# Designing a nanobody against a PRC-barrel protein

The target was a PRC-barrel domain-containing protein from the Asgard group, possibly a single domain of it.

Target sequence: MSSNITPEMIIDKIVVDINDEKVGIISDVIEEKYKKISMHFIEVALDKKMPWGFKDKVKIRTTDSELLDNGHIKVKYTKKQLKIMATEQKVQKHPPHN

Starting nanobody: QVQLQESGGGLVMTGGSLRLSCAVSGRILSSNLMAWFRQAPGKEREFVSGMRWNDGSTYSADSVKDRFTISRDKTKNTVYLQMNSLKPEDTAVYYCAASANWLISDSSNPDYYDYWGQGTQVTVSS

Numbering is sequential along each chain, rather than following an antibody scheme. The site combined the target's N-terminal segment and a helix with strands around His40 and Leu67, and all three of the nanobody's binding loops (CDRs) reached it. Every structure and binding effect here came from computation, not experiment. Each variant was built from and compared with the parent sequence, meaning the best design so far.

## CDR3 and the hydrophobic patch

On a quick pass, Leu29Tyr/Leu103His was predicted to hurt binding. In the parent, binder Leu29 rested on target Glu66, while Leu103 nestled among target Ile5, Ile10, Val29, His40 and Thr62. The variant could not be placed reliably. Histidine may be too polar for that patch, but the two substitutions were not separated.

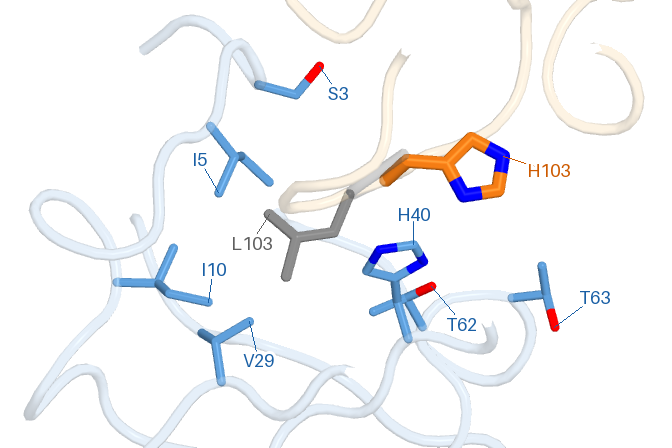
Leu103His near target Ile5, Ile10, Val29 and His40, with the old side chain gray, the new one orange and target residues blue. The close-ups each come from a single predicted structure, whose polar contacts are dashed; the text counts only contacts that most of the models share.

Checked in silico, Leu29Ile/Leu103Arg/Ser105Ala looked like a downgrade, again without a dependable binding mode. Binder Ser105 had only grazed target Glu31 and His40, and Leu29Ile was conservative. Suspicion therefore fell on arginine, since burying a charge among hydrocarbon side chains is costly.

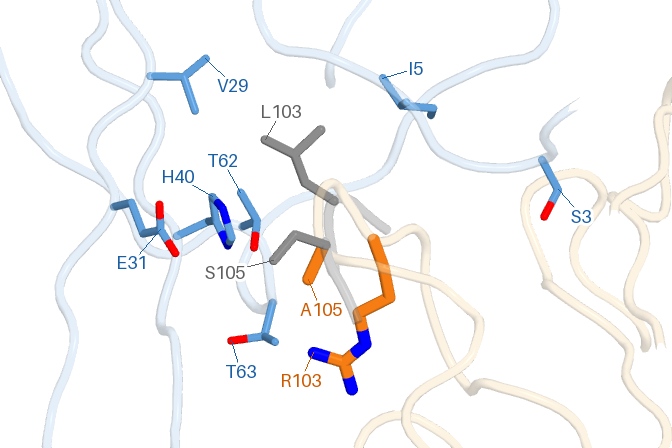
Leu103Arg/Ser105Ala near target Ile5, Val29, Glu31 and His40.

The Leu103Thr mutant was a predicted step backward, and its position on the target became uncertain. This time the substitution stood alone. Threonine is shorter and more polar than leucine, so it probably could not fill the same hydrophobic space.

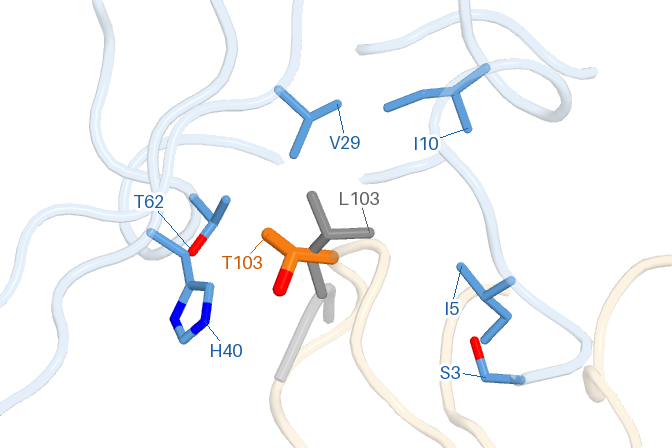
Leu103Thr among target Ile5, Ile10, Val29, His40 and Thr62.

## CDR2, CDR3 and the target's N-terminus

With Asn54Ile/Ser57Trp, the modelled association improved. Binder position 54 traded a hydrogen bond to target Asp69 for packing against it. Ser57 had lacked a stable partner, whereas tryptophan's broad ring lay against target Ser3 and Asn4. Binder Arg27 also gained a salt bridge to target Glu66. Added contact surface plausibly helped, and both substitutions were carried forward.

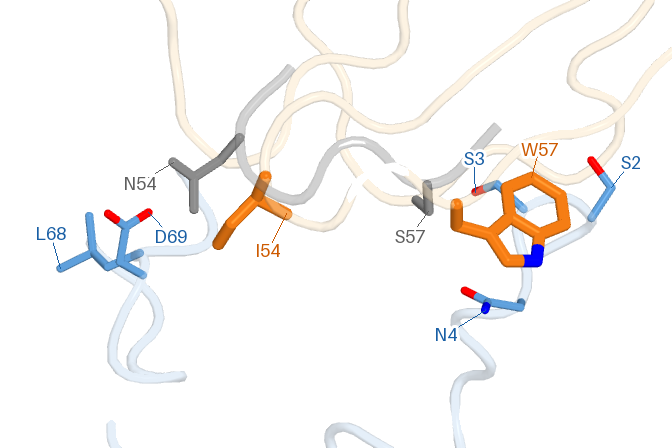
Asn54Ile/Ser57Trp beside target Ser3, Asn4, Leu68 and Asp69.

At first look, Asp55Thr/Ser105Gln/Tyr112Asn helped predicted binding. Where Asp55 had made no lasting contact, threonine hydrogen-bonded to the backbone of target Ser3 and packed on Ile5. Glutamine, longer than the serine that had skimmed the surface, reached the backbone of target Ile5. Asn112 gave up tyrosine's packing on target Ile37 but kept the bond to the Ser38 backbone.

Nearby contacts shifted too: binder Asn101 gained a bond to target His40, while binder Arg52 lost one to target Ser3. Pairing with exposed backbone may explain the gain, though no single substitution could be credited. All three entered the parent sequence.

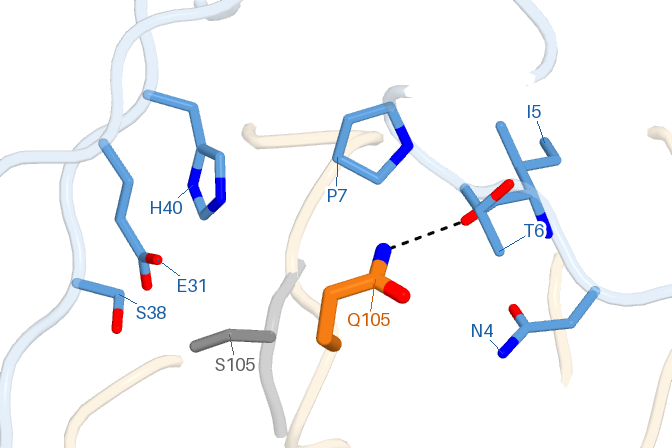
Ser105Gln near target Asn4, Ile5, Thr6 and Pro7.

Thr55Ile/Leu103Pro was computed to be a severe downgrade, with no trustworthy placement. Isoleucine lacks the hydroxyl that Thr55 offered target Ser3. Proline lacks a backbone NH and constrains the loop, which could have disrupted both Leu103's packing and its backbone hydrogen bond to target His40.

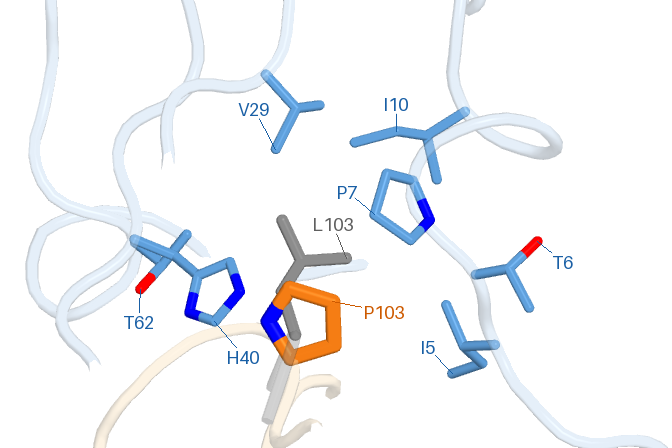
Leu103Pro laid onto the parent's pose, near target Ile10, Val29, His40 and Thr62.

## Along CDR3 and across to CDR1

The Ala100Leu/Ser107Leu mutant looked like an improvement in the model. Binder position 100 still packed on target Thr63, now with more hydrocarbon to offer, while position 107 had no consistent partner before or after. Binder Asn101 gained a bond to the target Ser38 backbone, and Gln105 settled against target Pro7, although Trp102 left target Ile42. The loop may have seated better overall. Both leucines were kept.

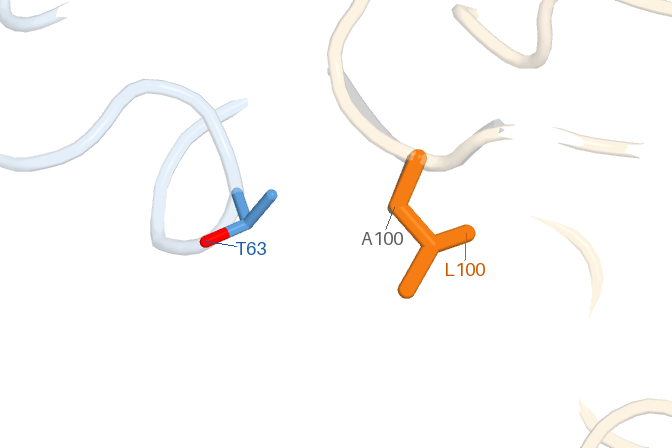
Ala100Leu beside target Thr63.

With Ile104Met/Asp111Ser, the predicted association held. Either side chain at binder position 104 only brushed target His40, and position 111 exchanged packing on target Lys36 for a faint contact with Ile37. New backbone bonds from binder Gly56 and Trp57 to target Ser2 brought no net benefit, and the parent stayed.

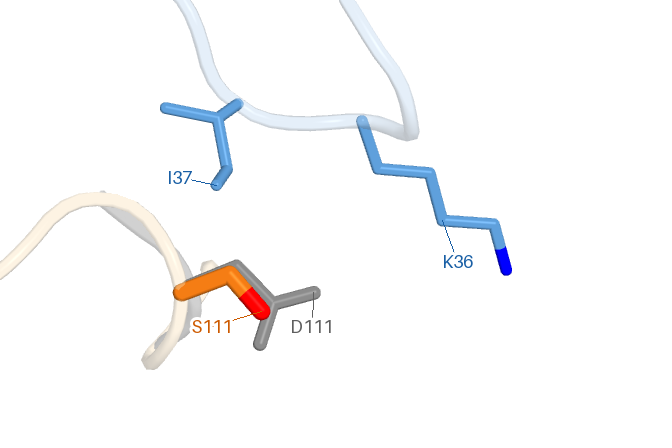
Asp111Ser near target Lys36 and Ile37.

A pass over Leu29Gln/Leu103Phe predicted serious harm to binding. Binder position 29 remained marginal. Phenylalanine touched more of the target than leucine had, adding Ile5, Thr6 and Pro7, but the backbone bond to His40 disappeared. Binder Ser31 and Ile54 also lost contacts with target Leu67. The ring may have wedged the partners out of alignment, though Gln29 could have contributed. More contacts did not mean a better fit.

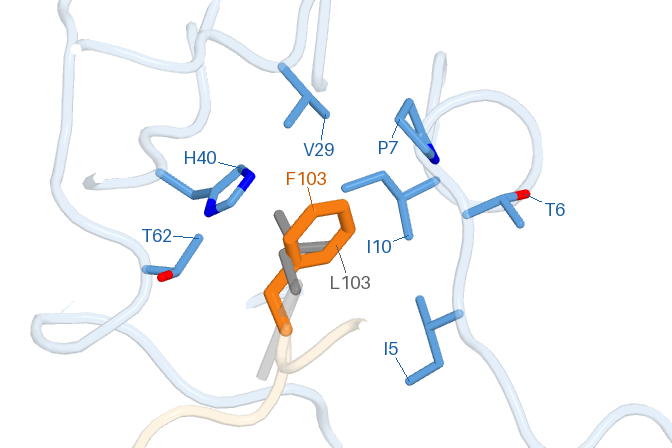
Leu103Phe among target Ile5, Pro7, Ile10, Val29 and His40.

In silico, Ile104Thr/Asp111Ser came out as a downgrade. Binder Thr104 grazed target His40 as isoleucine had, and Ser111 kept the packing on target Lys36, but binder Leu103 lost its backbone bond to His40. Because Ser111 had been tolerated alongside Met104, threonine was the likelier cause. A larger hydrophobic residue there may support the loop's shape.

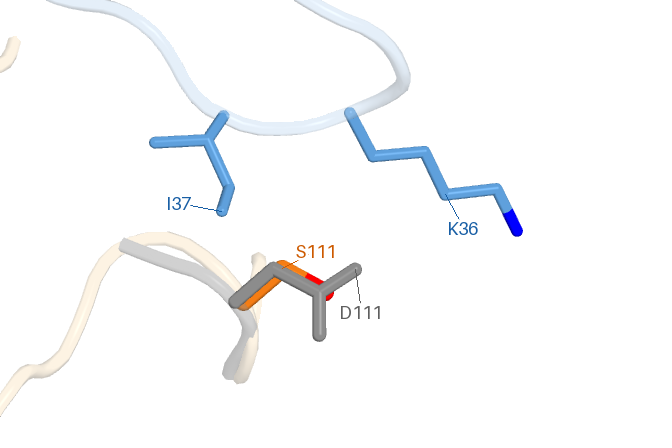
Asp111Ser beside target Lys36 and Ile37.

The Asp111Gly/Asn112Phe mutant was a large predicted step backward. Glycine lost the contact with target Lys36, and phenylalanine packed on target Ile37 and Ser38 without asparagine's hydrogen bond. Binder Asn101 and Leu103 also lost their bonds to target Ser38 and His40, respectively. A floppier loop, a missing polar group, or both could have loosened this network.

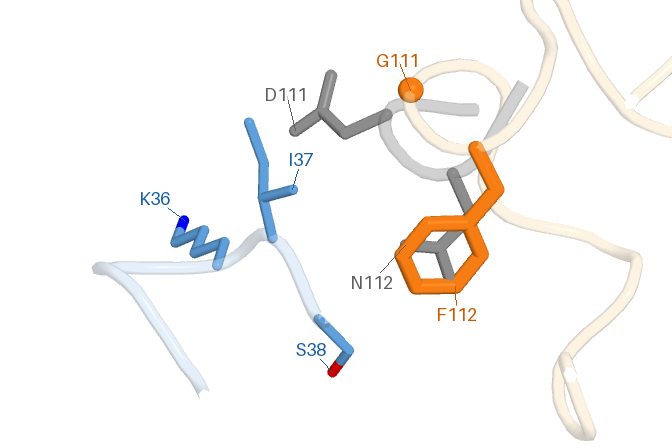
Asp111Gly/Asn112Phe against target Lys36, Ile37 and Ser38.

With Leu29Tyr, the computed association was essentially unchanged, so the parent stood. Binder Leu29 had by then only skimmed target Ser65 and Glu66, and tyrosine packed on Glu66 to no evident advantage. Although the parent had changed, this suggested that His103 had caused the first variant's trouble.

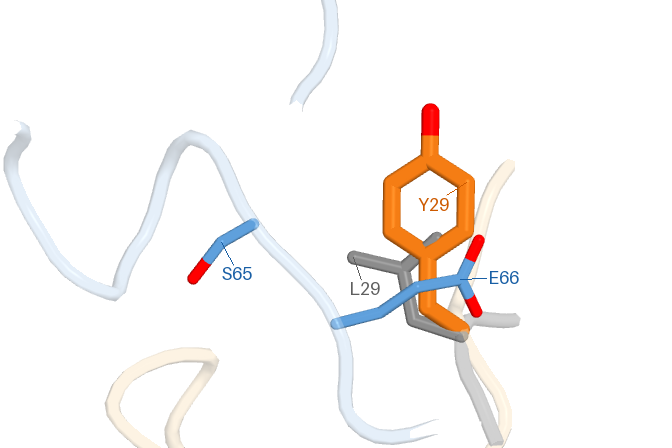
Leu29Tyr next to target Ser65 and Glu66.

## The flanks of the site

On a quick check, Thr55Ile/Leu100Asp sharply hurt predicted binding. Binder Ile55 lost the bond to target Ser3 and most of the contact with Ile5. Asp100 still lay against target Thr63, but the contacts gained when Leu100 and Leu107 arrived were lost. Removing a hydroxyl and putting charge at a packing position were both plausible costs.

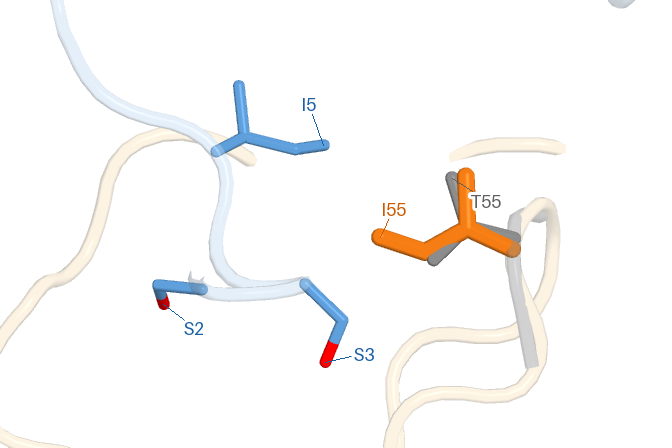
Thr55Ile near target Ser2, Ser3 and Ile5.

Asp111Glu looked like a wash when modelled, and was not retained. The longer side chain kept its charge but made only glancing contact with target Lys36 and Ile37. Close packing on that lysine appeared dispensable.

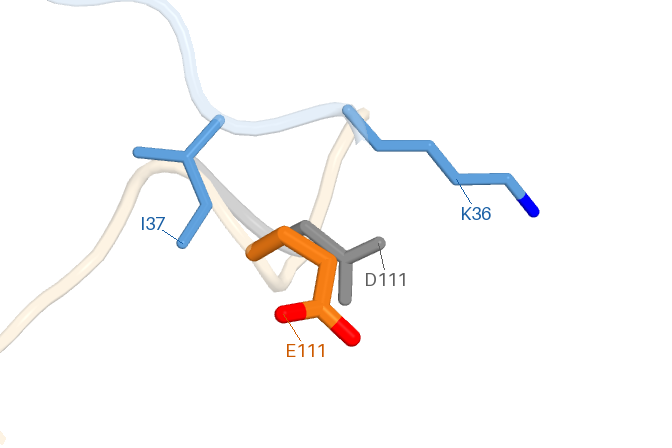
Asp111Glu near target Lys36 and Ile37.

The Arg52Gly/Asn101Arg/Leu103Tyr mutant was a major predicted setback, with no credible binding mode. Binder Arg52 had engaged target Asn4 and Ile5, Asn101 had hydrogen-bonded to target Ser38, His40 and Thr62, and Leu103 had filled the hydrophobic patch. Stripping one side chain and enlarging two disturbed too much at once to assign blame.

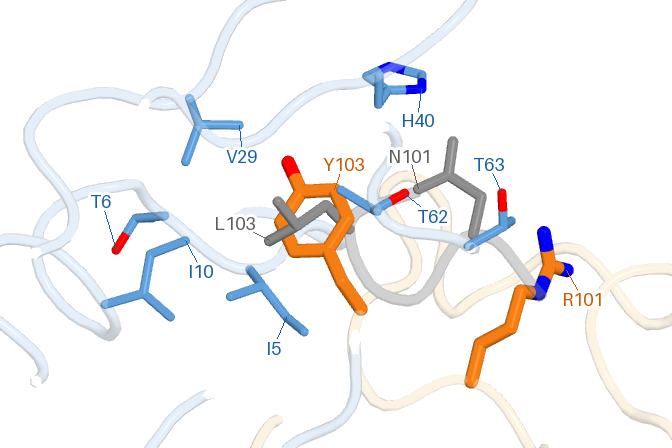
Asn101Arg/Leu103Tyr near target Ile10, Val29, His40 and Thr62.

With Asn112Arg, the predicted association deteriorated badly. Arginine hardly reached target Ser38, whose backbone lost its bonds to both binder positions 112 and 101. Even distant binder Thr55 lost its bond to target Ser3. A long, positive side chain probably suited neither the bonding geometry nor the neighborhood of target Lys36.

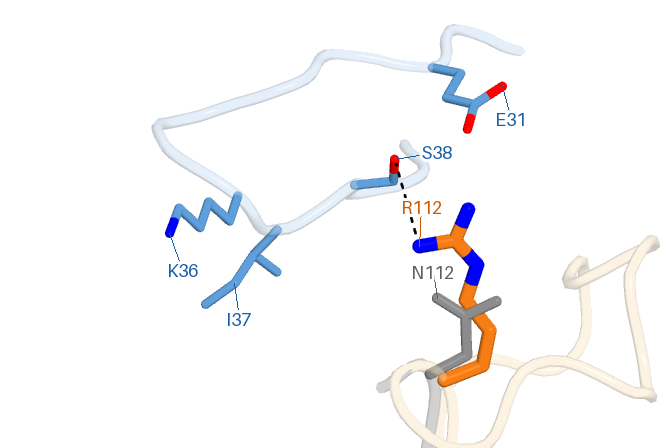
Asn112Arg near target Lys36, Ile37 and Ser38.

## CDR2 and CDR1

A pass over the reversion Trp57Ser predicted weaker binding. Tryptophan had covered target Ser2, Ser3 and Asn4, whereas serine engaged only Ser3, albeit with a hydrogen bond to its backbone. Neighboring binder Thr55 lost its hold on target Ser3 and Ile5. This single substitution showed that Trp57 mattered in the model, perhaps by steadying the target's N-terminus.

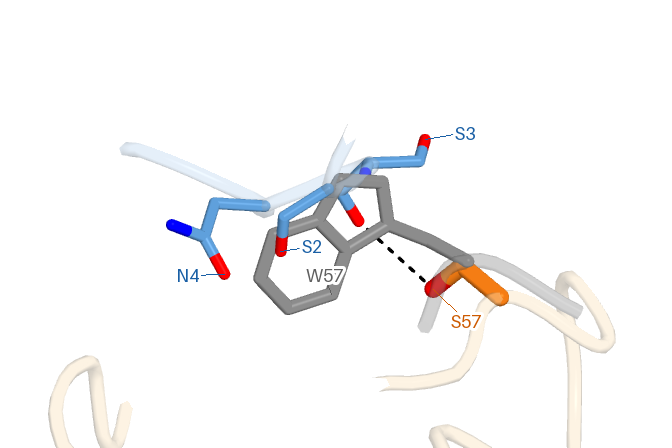
Trp57Ser against target Ser2, Ser3 and Asn4.

Checked computationally, Asn32Leu looked like an upgrade and was kept. Neither side chain touched the target consistently, and binder Ser31 even lost its packing on target Glu66. The contacts did not explain the gain.

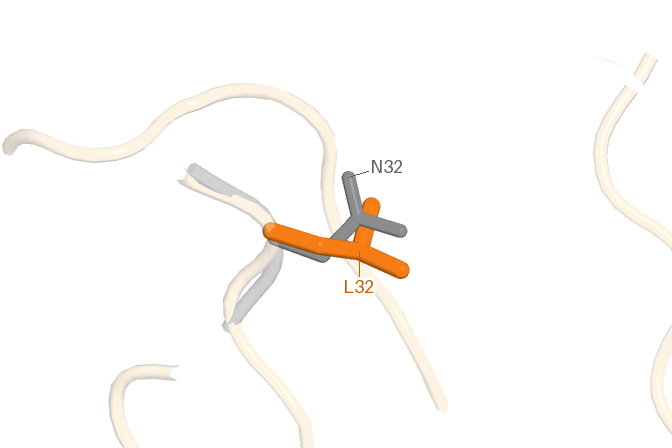
Asn32Leu, with no target residue close enough to draw.

## What the target wants from a binder

The best design carried Asn32Leu/Asn54Ile/Asp55Thr/Ser57Trp/Ala100Leu/Ser105Gln/Ser107Leu/Tyr112Asn. It was predicted to bind far better than the start, with a confidently modelled interface.

Final nanobody: QVQLQESGGGLVMTGGSLRLSCAVSGRILSSLLMAWFRQAPGKEREFVSGMRWITGWTYSADSVKDRFTISRDKTKNTVYLQMNSLKPEDTAVYYCAASLNWLIQDLSNPDNYDYWGQGTQVTVSS

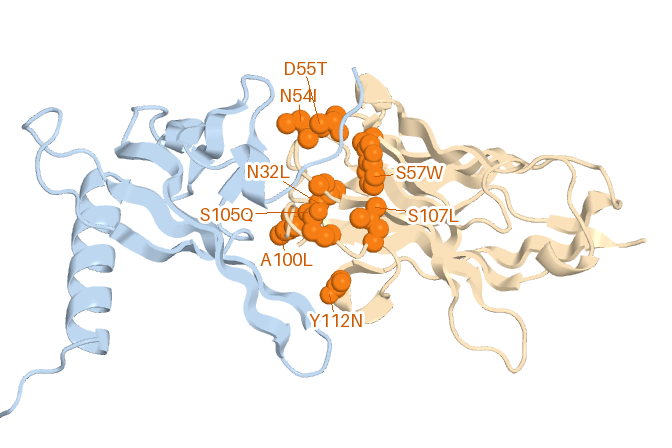
The final complex, with the target pale blue, the binder pale orange and side chains that differ from the start as orange spheres.

The predictions favored a hydrophobic center in CDR3. Binder Leu103 fitted against target Ile10, Val29, His40 and Thr62, and every variant replacing it fared worse, although only threonine was tried alone. Trp102, never substituted, packed beside it on target Ile5, Ile10, Leu67 and Ile73.

Around that center, the predictions favored neutral polar side chains that reach target backbone: binder Asn101 and Asn112 at Ser38, Thr55 at Ser3, and Gln105 at Ile5. They also favored a broad ring at binder position 57 over the target's N-terminus. Ile54, Leu100 and Leu107 belonged to improved combinations but were not isolated, and Leu32 helped without direct contact.

Binder positions 29 and 111 tolerated some change. The predictions argued against polar, charged, aromatic or proline replacements at 103, arginine at 112, shrinking Trp57 to serine and, less directly, threonine at 104 or losing the hydroxyl at 55.